An aspartate on a helix of L-rhamnose mutarotase, from the Terrabacteria group, stood out at this site, with the starting nanobody's CDR2 gathered around it. Nothing was measured at the bench: all structures and effects on binding were computed predictions.

Target: MERACFTFEIYPDKADEYKQRHDEIWPELVEAIEDAGLKNYSLFRRENQVTAYVECHPDIATAFDKIGATEVNERWSKWFEDVILSLVDDNGDLYWADEVWHLD

Starting nanobody: EVQLVESGGGLVQPGGSLRLSCAASGFNFKFAMMSWVRQAPGKGLEWVATIGRSGSLKYYVDSVKGRFTISRDNAKKSLYLQMNSLRAEDTAVYYCARNKFAFFGGFPIGDFAHRGQGTLVTVSS

Predicted structure:
Amino acid sequence: MERACFTFEIYPDKADEYKQRHDEIWPELVEAIEDAGLKNYSLFRRENQVTAYVECHPDIATAFDKIGATEVNERWSKWFEDVILSLVDDNGDLYWADEVWHLD
Amino acid sequence: EVQLVESGGGLVQPGGSLRLSCAASGFNFKFAMMSWVRQAPGKGLEWVATIGRSGSLKYYVDSVKGRFTISRDNAKKSLYLQMNSLRAEDTAVYYCARNKFAFFGGFPIGDFAHRGQGTLVTVSS
Repeated sequence: MERACFTFEIYPDKADEYKQRHDEIWPELVEAIEDAGLKNYSLFRRENQVTAYVECHPDIATAFDKIGATEVNERWSKWFEDVILSLVDDNGDLYWADEVWHLD
Repeated sequence: EVQLVESGGGLVQPGGSLRLSCAASGFNFKFAMMSWVRQAPGKGLEWVATIGRSGSLKYYVDSVKGRFTISRDNAKKSLYLQMNSLRAEDTAVYYCARNKFAFFGGFPIGDFAHRGQGTLVTVSS
């Protein structure tokens, strides 16, 4: 298991829309997330910055490959194009956060 | 800065083989899905193959299935394309490409964040 943490920005006036769309998450996407080995998935928002935390089984690369290959994830990603301001840095990387400490 | 540098192109006869390499730097290679795309003279870009982050998920355009093999070495930050049974229609500039991230790094085929300068493959008698 590996813990993934990254941040991104949404449009400043889209915070309520961001929450509402997740409250109405598609059941097919929930199934794809579970099948990919993603557990304890949380989204935290401060102003227009969102921090994602998720636990990946068996690891980040495998779990992200699995969910990323699904048609439902593609539809979900396109659905959010009008809400997400900046997902990746100038190099096309997610804004990964390093795990610097952990307590069970 | 992102750099993708292709090599291994050349002139080859029909039925021949080539191995393309791509050296990557300036991004977190092991968390990026990677692709090969090509552009035949006077044509648009055509997606050829995509490989997942772990190297176990591989996808190919129908015209190259069974002939081309995509692979990666995350420790060396390198992407490869083994091309066997080459045909004249495989003649193109081949580009190493990094797929765009969507939610959880989803990949629309044909949507790339970066690509290299290319390496020319010519299949001719």

That aspartate was the target's D65. Binder CDR3 laid phenylalanines against hydrophobic target residues, while CDR1 and the framework met the target loop carrying N91 and D93. Numbering is sequential along each chain, without an antibody scheme. Every replacement was in the binder, and each variant was compared with its parent, the best design up to then.

F107I replaced a CDR3 ring that rested on target A69. The variant was predicted to bind about as strongly as the parent, which was kept. Isoleucine only grazed target G68, and binder F104 lost contact with target Y41, so the ring at 107 seemed dispensable.

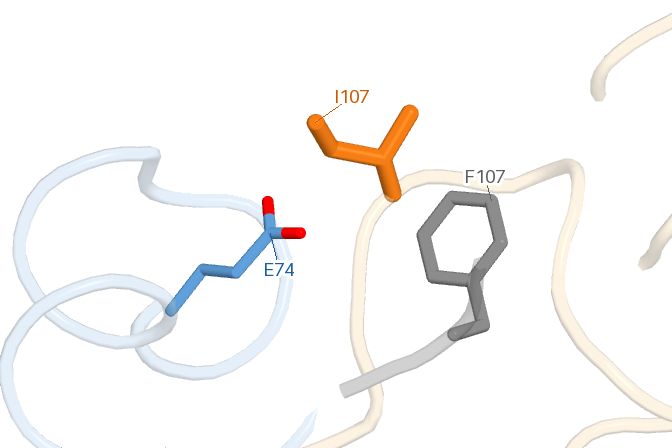
F107I near target E74, with the old binder laid onto the new pose, the old side chain gray, the new one orange and the target blue. Throughout, dashed lines are the polar contacts of just the one model drawn; the text follows the consensus of the predictions, so the two can differ.

R53K exchanged a CDR2 arginine that lay against target A61, F64 and D65, holding D65 by a salt bridge and a backbone hydrogen bond. Against the parent, predicted binding was weaker. No reliable pose emerged, but positive charge alone was apparently insufficient here.

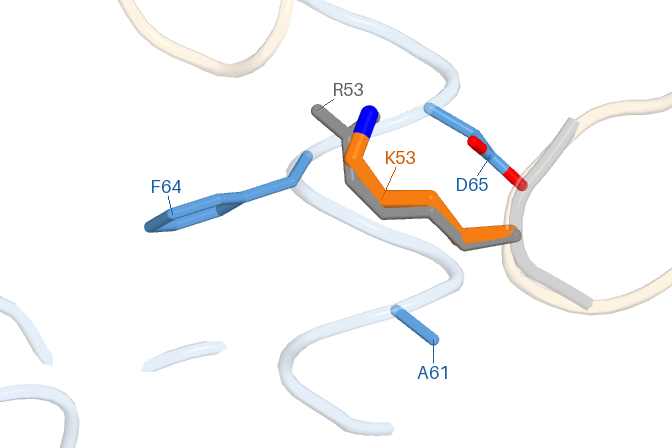
R53K with target A61, F64 and D65.

L57K put lysine where a CDR2 leucine leaned on target D65. The modelled complex held far less tightly than the parent's. Its geometry was uncertain, leaving unexplained why a positive charge near an aspartate fared so badly.

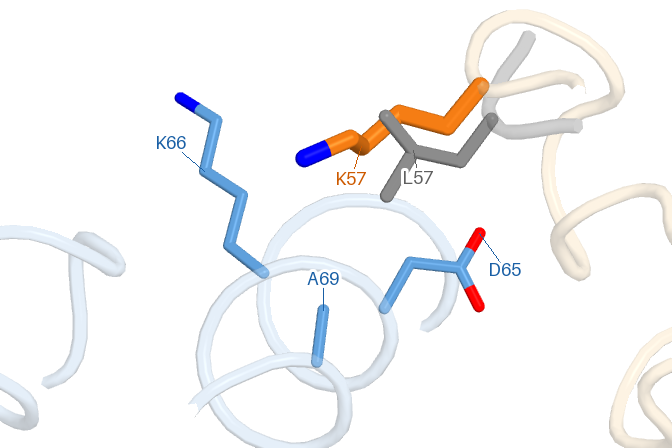
L57K with target D65, K66 and A69.

G52S+F103S+F104R+G105Y changed glycines that brushed target D65 and G68, plus two CDR3 rings. F103 had touched target F8 and made backbone hydrogen bonds to N73 and S77; F104 had nestled among target L38, Y41, F64 and I67. I read the prediction as a large loss for binding. The variant could not be placed reliably, and putting polar side chains against hydrophobic surface may have contributed.

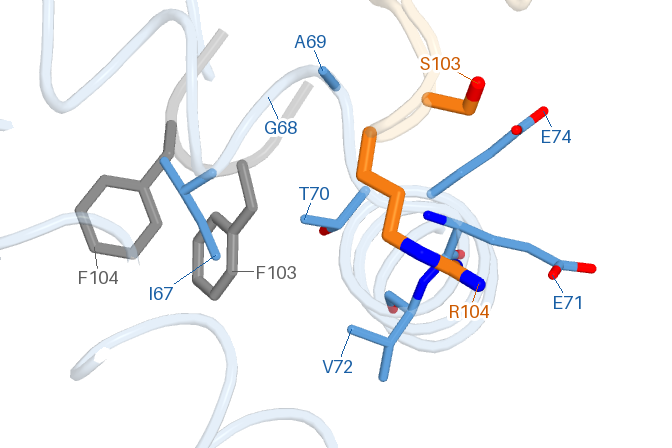
F104R and F103S, laid onto the parent's pose, near target I67, G68 and E74.

G52Y+R98N+F103T+G106T again altered G52 and F103, along with G106, which skimmed target G68 and N73. Binder R98 had formed a salt bridge with target D93 and hydrogen bonds to the backbone of N91 and G92. The variant was predicted to bind far less strongly than the parent. It had no dependable pose; losing arginine's reach and charge was one possible cause.

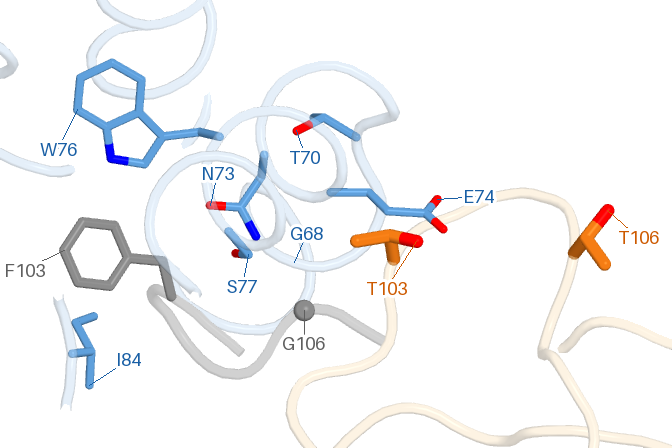
F103T and G106T, laid onto the parent's pose, near target N73, W76 and S77.

L57Y+F103H+F104M replaced the leucine on target D65 and the rings against target F8 and F64. Relative to the parent, computed binding was weaker. Without a trustworthy structure, no single replacement could be blamed.

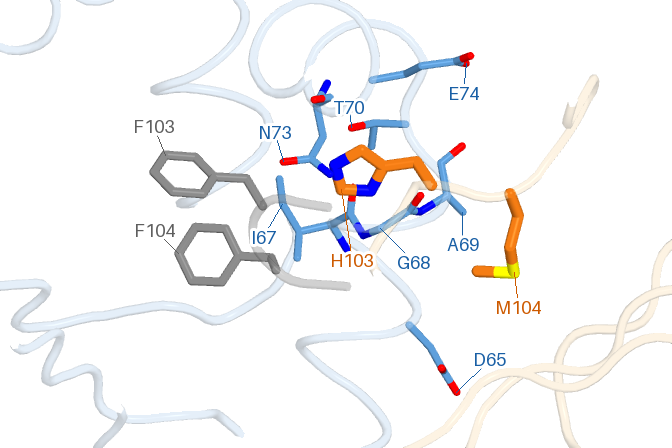
F103H and F104M, laid onto the parent's pose, near target I67, G68 and N73.

F104L shrank the side chain lying among target L38, Y41, F64 and I67. The modelled complex held about as tightly as the parent's, and phenylalanine stayed. Leucine retained only the Y41 contact, suggesting that a smaller hydrophobic group could serve.

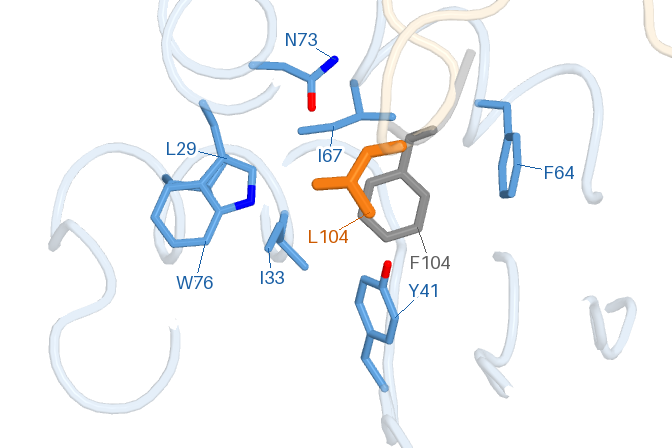
F104L with target Y41, F64 and I67.

R98L+G105E removed the arginine paired with target D93 and placed an acid at the glycine beside target G68. To my eye, the prediction was a large loss for binding. No credible pose resulted; the missing salt bridge or a carboxylate near hydrophobic surface could have been responsible.

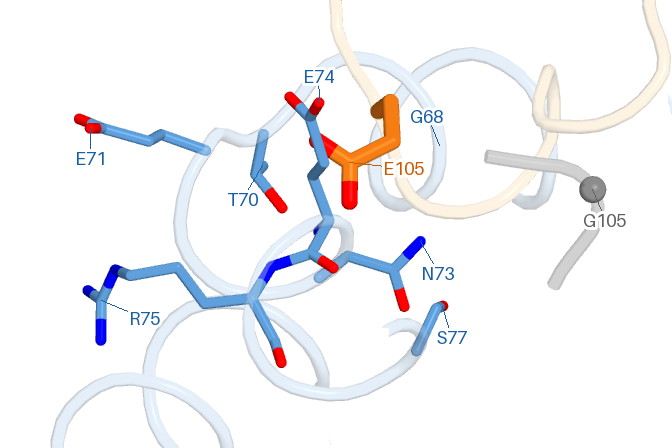
G105E, laid onto the parent's pose, near target G68, N73 and E74.

F101V+G105F, still made on the starting design, took a ring off target V88 and L94 and added one at the glycine skirting G68. The variant was predicted to bind more strongly and became the parent. V101 kept the contact with target V88, while F105 took over target F64 and I67 from binder F104, which also left target L38. Binder F103 gained packing against target S77. The new ring probably filled this hydrophobic patch better, though neither replacement was tested alone.

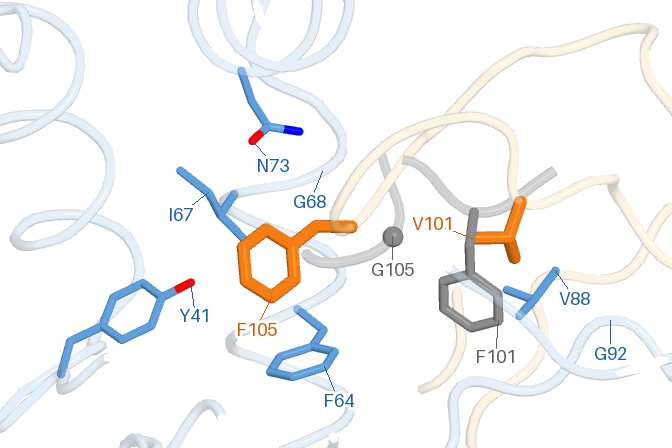
G105F and F101V with target F64, I67 and V88.

S54A removed the hydroxyl from a CDR2 serine that now sat against target A61 and T62, its backbone hydrogen-bonded to D65. Versus the parent, predicted binding was stronger, and alanine was carried forward. The contacts were unchanged and offered no explanation; perhaps burying a methyl cost less than burying an unpaired hydroxyl.

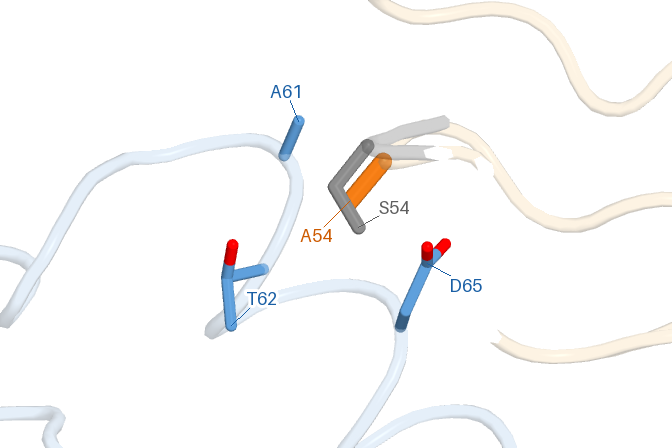
S54A with target A61, T62 and D65.

F31Y+F103Y added hydroxyls to a CDR1 ring on target I60 and W96 and to a CDR3 residue whose backbone bonded to target S77. The modelled complex held more tightly, making this the parent. Y31 kept the same partners. Y103 settled among target F8, Y18, H22, F80 and I84 and hydrogen-bonded to Y18 and H22. Tyrosine suits an aromatic pocket containing polar partners, so Y103 was the likelier contributor, although it was not isolated.

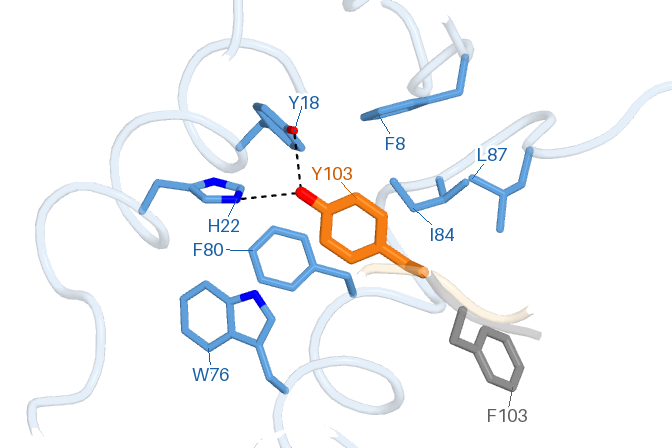
F103Y with target F8, Y18, H22 and F80.

A54H enlarged the alanine beside target A61 and T62. I took the prediction as a loss for binding. Histidine kept target A61 and the backbone bond to D65 but lost T62, suggesting a poor fit for a ring so close to the helix.

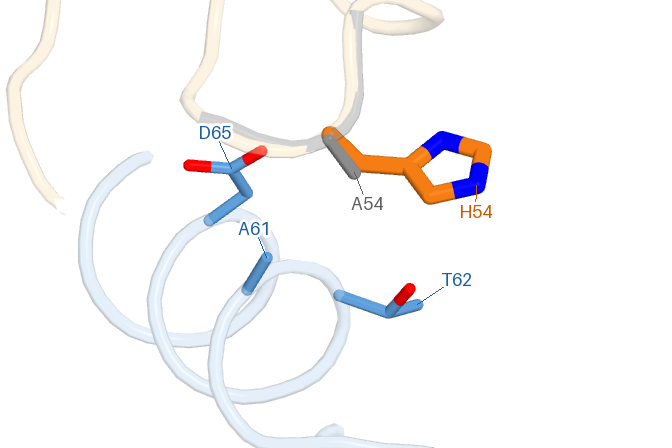
A54H with target A61, T62 and D65.

M33I+R53M+G106A replaced the arginine bridging to target D65, together with M33 and G106, which lightly touched target D65 and N73 respectively. The variant was expected to bind more strongly than the parent and succeeded it. M53 preserved arginine's packing and backbone bond without the salt bridge, I33 and A106 remained marginal, and binder F107 left target A69. A long nonpolar chain apparently sufficed at 53, but the credit could not be divided.

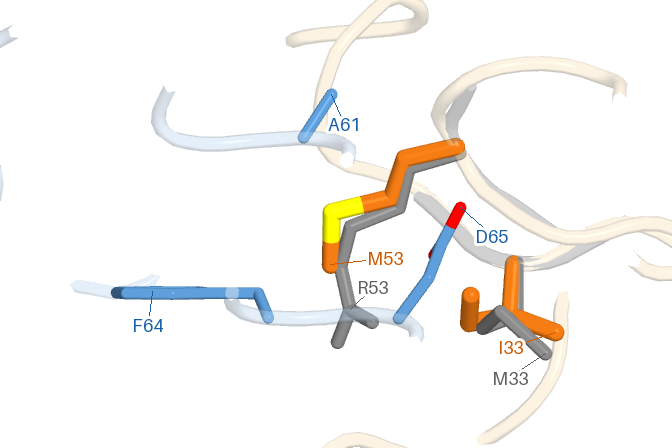
R53M and M33I with target A61, F64 and D65.

G26Q+G52K gave side chains to a CDR1 glycine whose backbone bonded to target N91 and a CDR2 glycine just reaching target D65. Compared with the parent, computed binding was weaker. Q26 kept its bond, while K52 pressed on target D65 and hydrogen-bonded to the G68 backbone. These contacts did not explain the loss; either position may have needed glycine's backbone freedom.

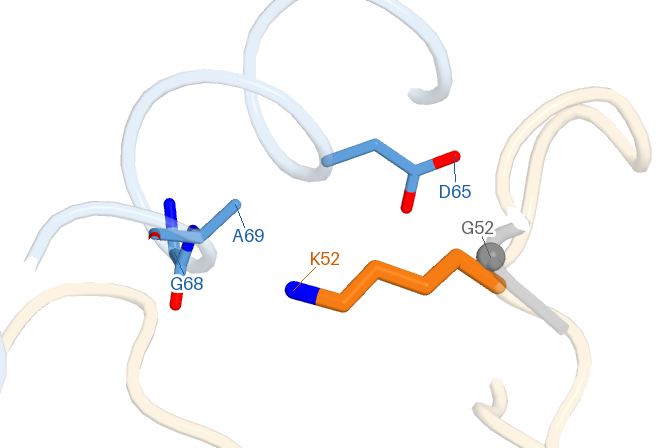
G52K with target D65, G68 and A69.

A102H enlarged a CDR3 residue at the fringe of target S77 and L87. The modelled complex held about as tightly as the parent's, so the parent stood. Histidine stayed peripheral. Binder Y103, F104 and F107 gained target W76, N73 and A69 respectively, while binder F105 lost target L38 and Y41, shifts that may have cancelled.

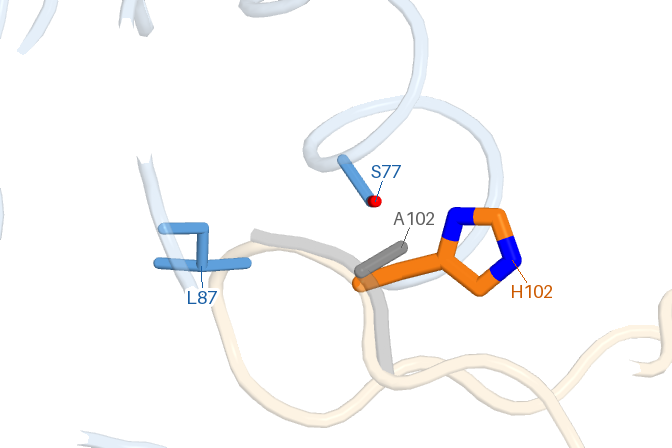
A102H with target S77 and L87.

F27R+M53V changed a CDR1 ring in faint contact with target N91 and D93, and the methionine spanning target A61, F64 and D65. As I saw it, this was a large predicted loss for binding. Valine no longer packed against F64 or D65, and binder G26, N28 and R98 lost hydrogen bonds to target N91 or D93. Loosening both regions probably outweighed the extra packing gained by binder Y103 and F104.

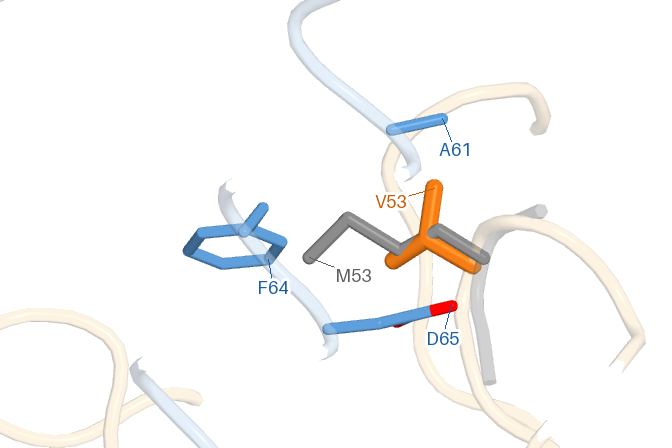
M53V with target A61, F64 and D65.

A102H+F107I+P108R+G110H altered CDR3, where A102 grazed target S77 and L87, F107 grazed target F64 and G68, and the others made no lasting contact. The variant was predicted to bind more strongly than the parent and was kept. R108 formed salt bridges with target E74 and E81 and a hydrogen bond to S77. I107 lay on target G68, bonded backbone to backbone. H102 stayed marginal and H110 found no steady partner; binder F104 gained target N73, while binder F105 lost target L38 and Y41. Since A102H and F107I had each been neutral in earlier parents, charge pairing by R108 was a plausible but unisolated cause.

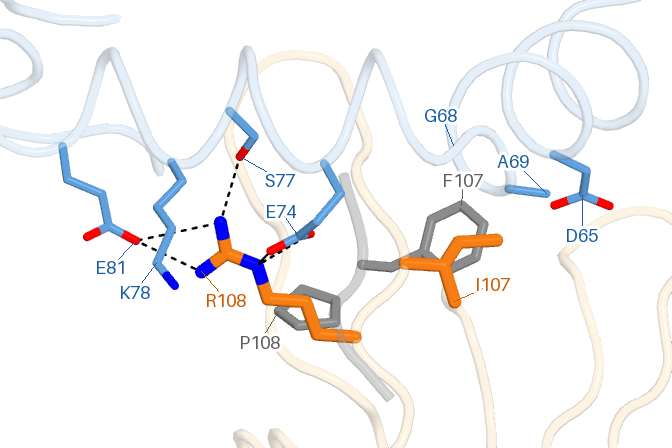
F107I and P108R with target G68, E74, S77 and E81.

That variant was the best overall, with a confidently modelled interface and far stronger predicted binding than the start. It carried F31Y+M33I+R53M+S54A+F101V+A102H+F103Y+G105F+G106A+F107I+P108R+G110H.

Final nanobody: EVQLVESGGGLVQPGGSLRLSCAASGFNFKYAIMSWVRQAPGKGLEWVATIGMAGSLKYYVDSVKGRFTISRDNAKKSLYLQMNSLRAEDTAVYYCARNKVHYFFAIRIHDFAHRGQGTLVTVSS

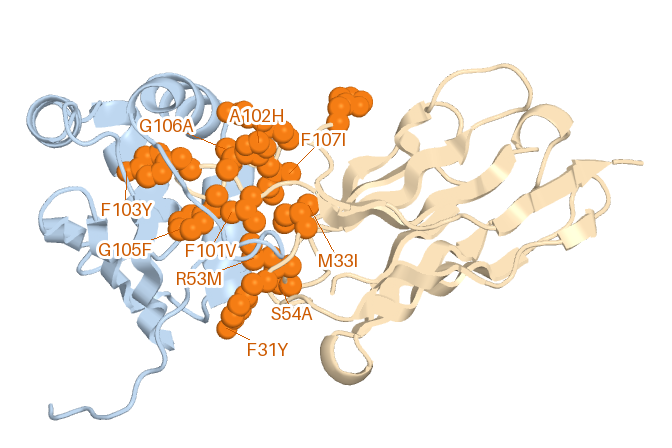
The final complex, with the target pale blue, the binder pale orange and side chains differing from the start as orange spheres.

The predictions favored a hydrophobic CDR3 core with well-placed polar groups: tyrosine at binder 103 reaching target Y18 and H22, a hydrophobic residue at 104 near target Y41, and phenylalanine at 105 against target F64. Around that core, they favored arginine at binder 98 for target D93 and at 108 for target E74 and E81, an aromatic ring at 31 on target I60 and W96, and intact CDR1 backbone bonds to target N91 and D93.

Near target D65, they favored nonpolar packing and backbone hydrogen bonds, with methionine at binder 53, alanine at 54 and leucine at 57. They disfavored lysine at 53 or 57, despite the nearby acid, and histidine at 54. On the less certain evidence of combined replacements, they also argued against enlarging binder G52, shortening 53 to valine, removing R98, or trading the ring at 103 for a small polar side chain.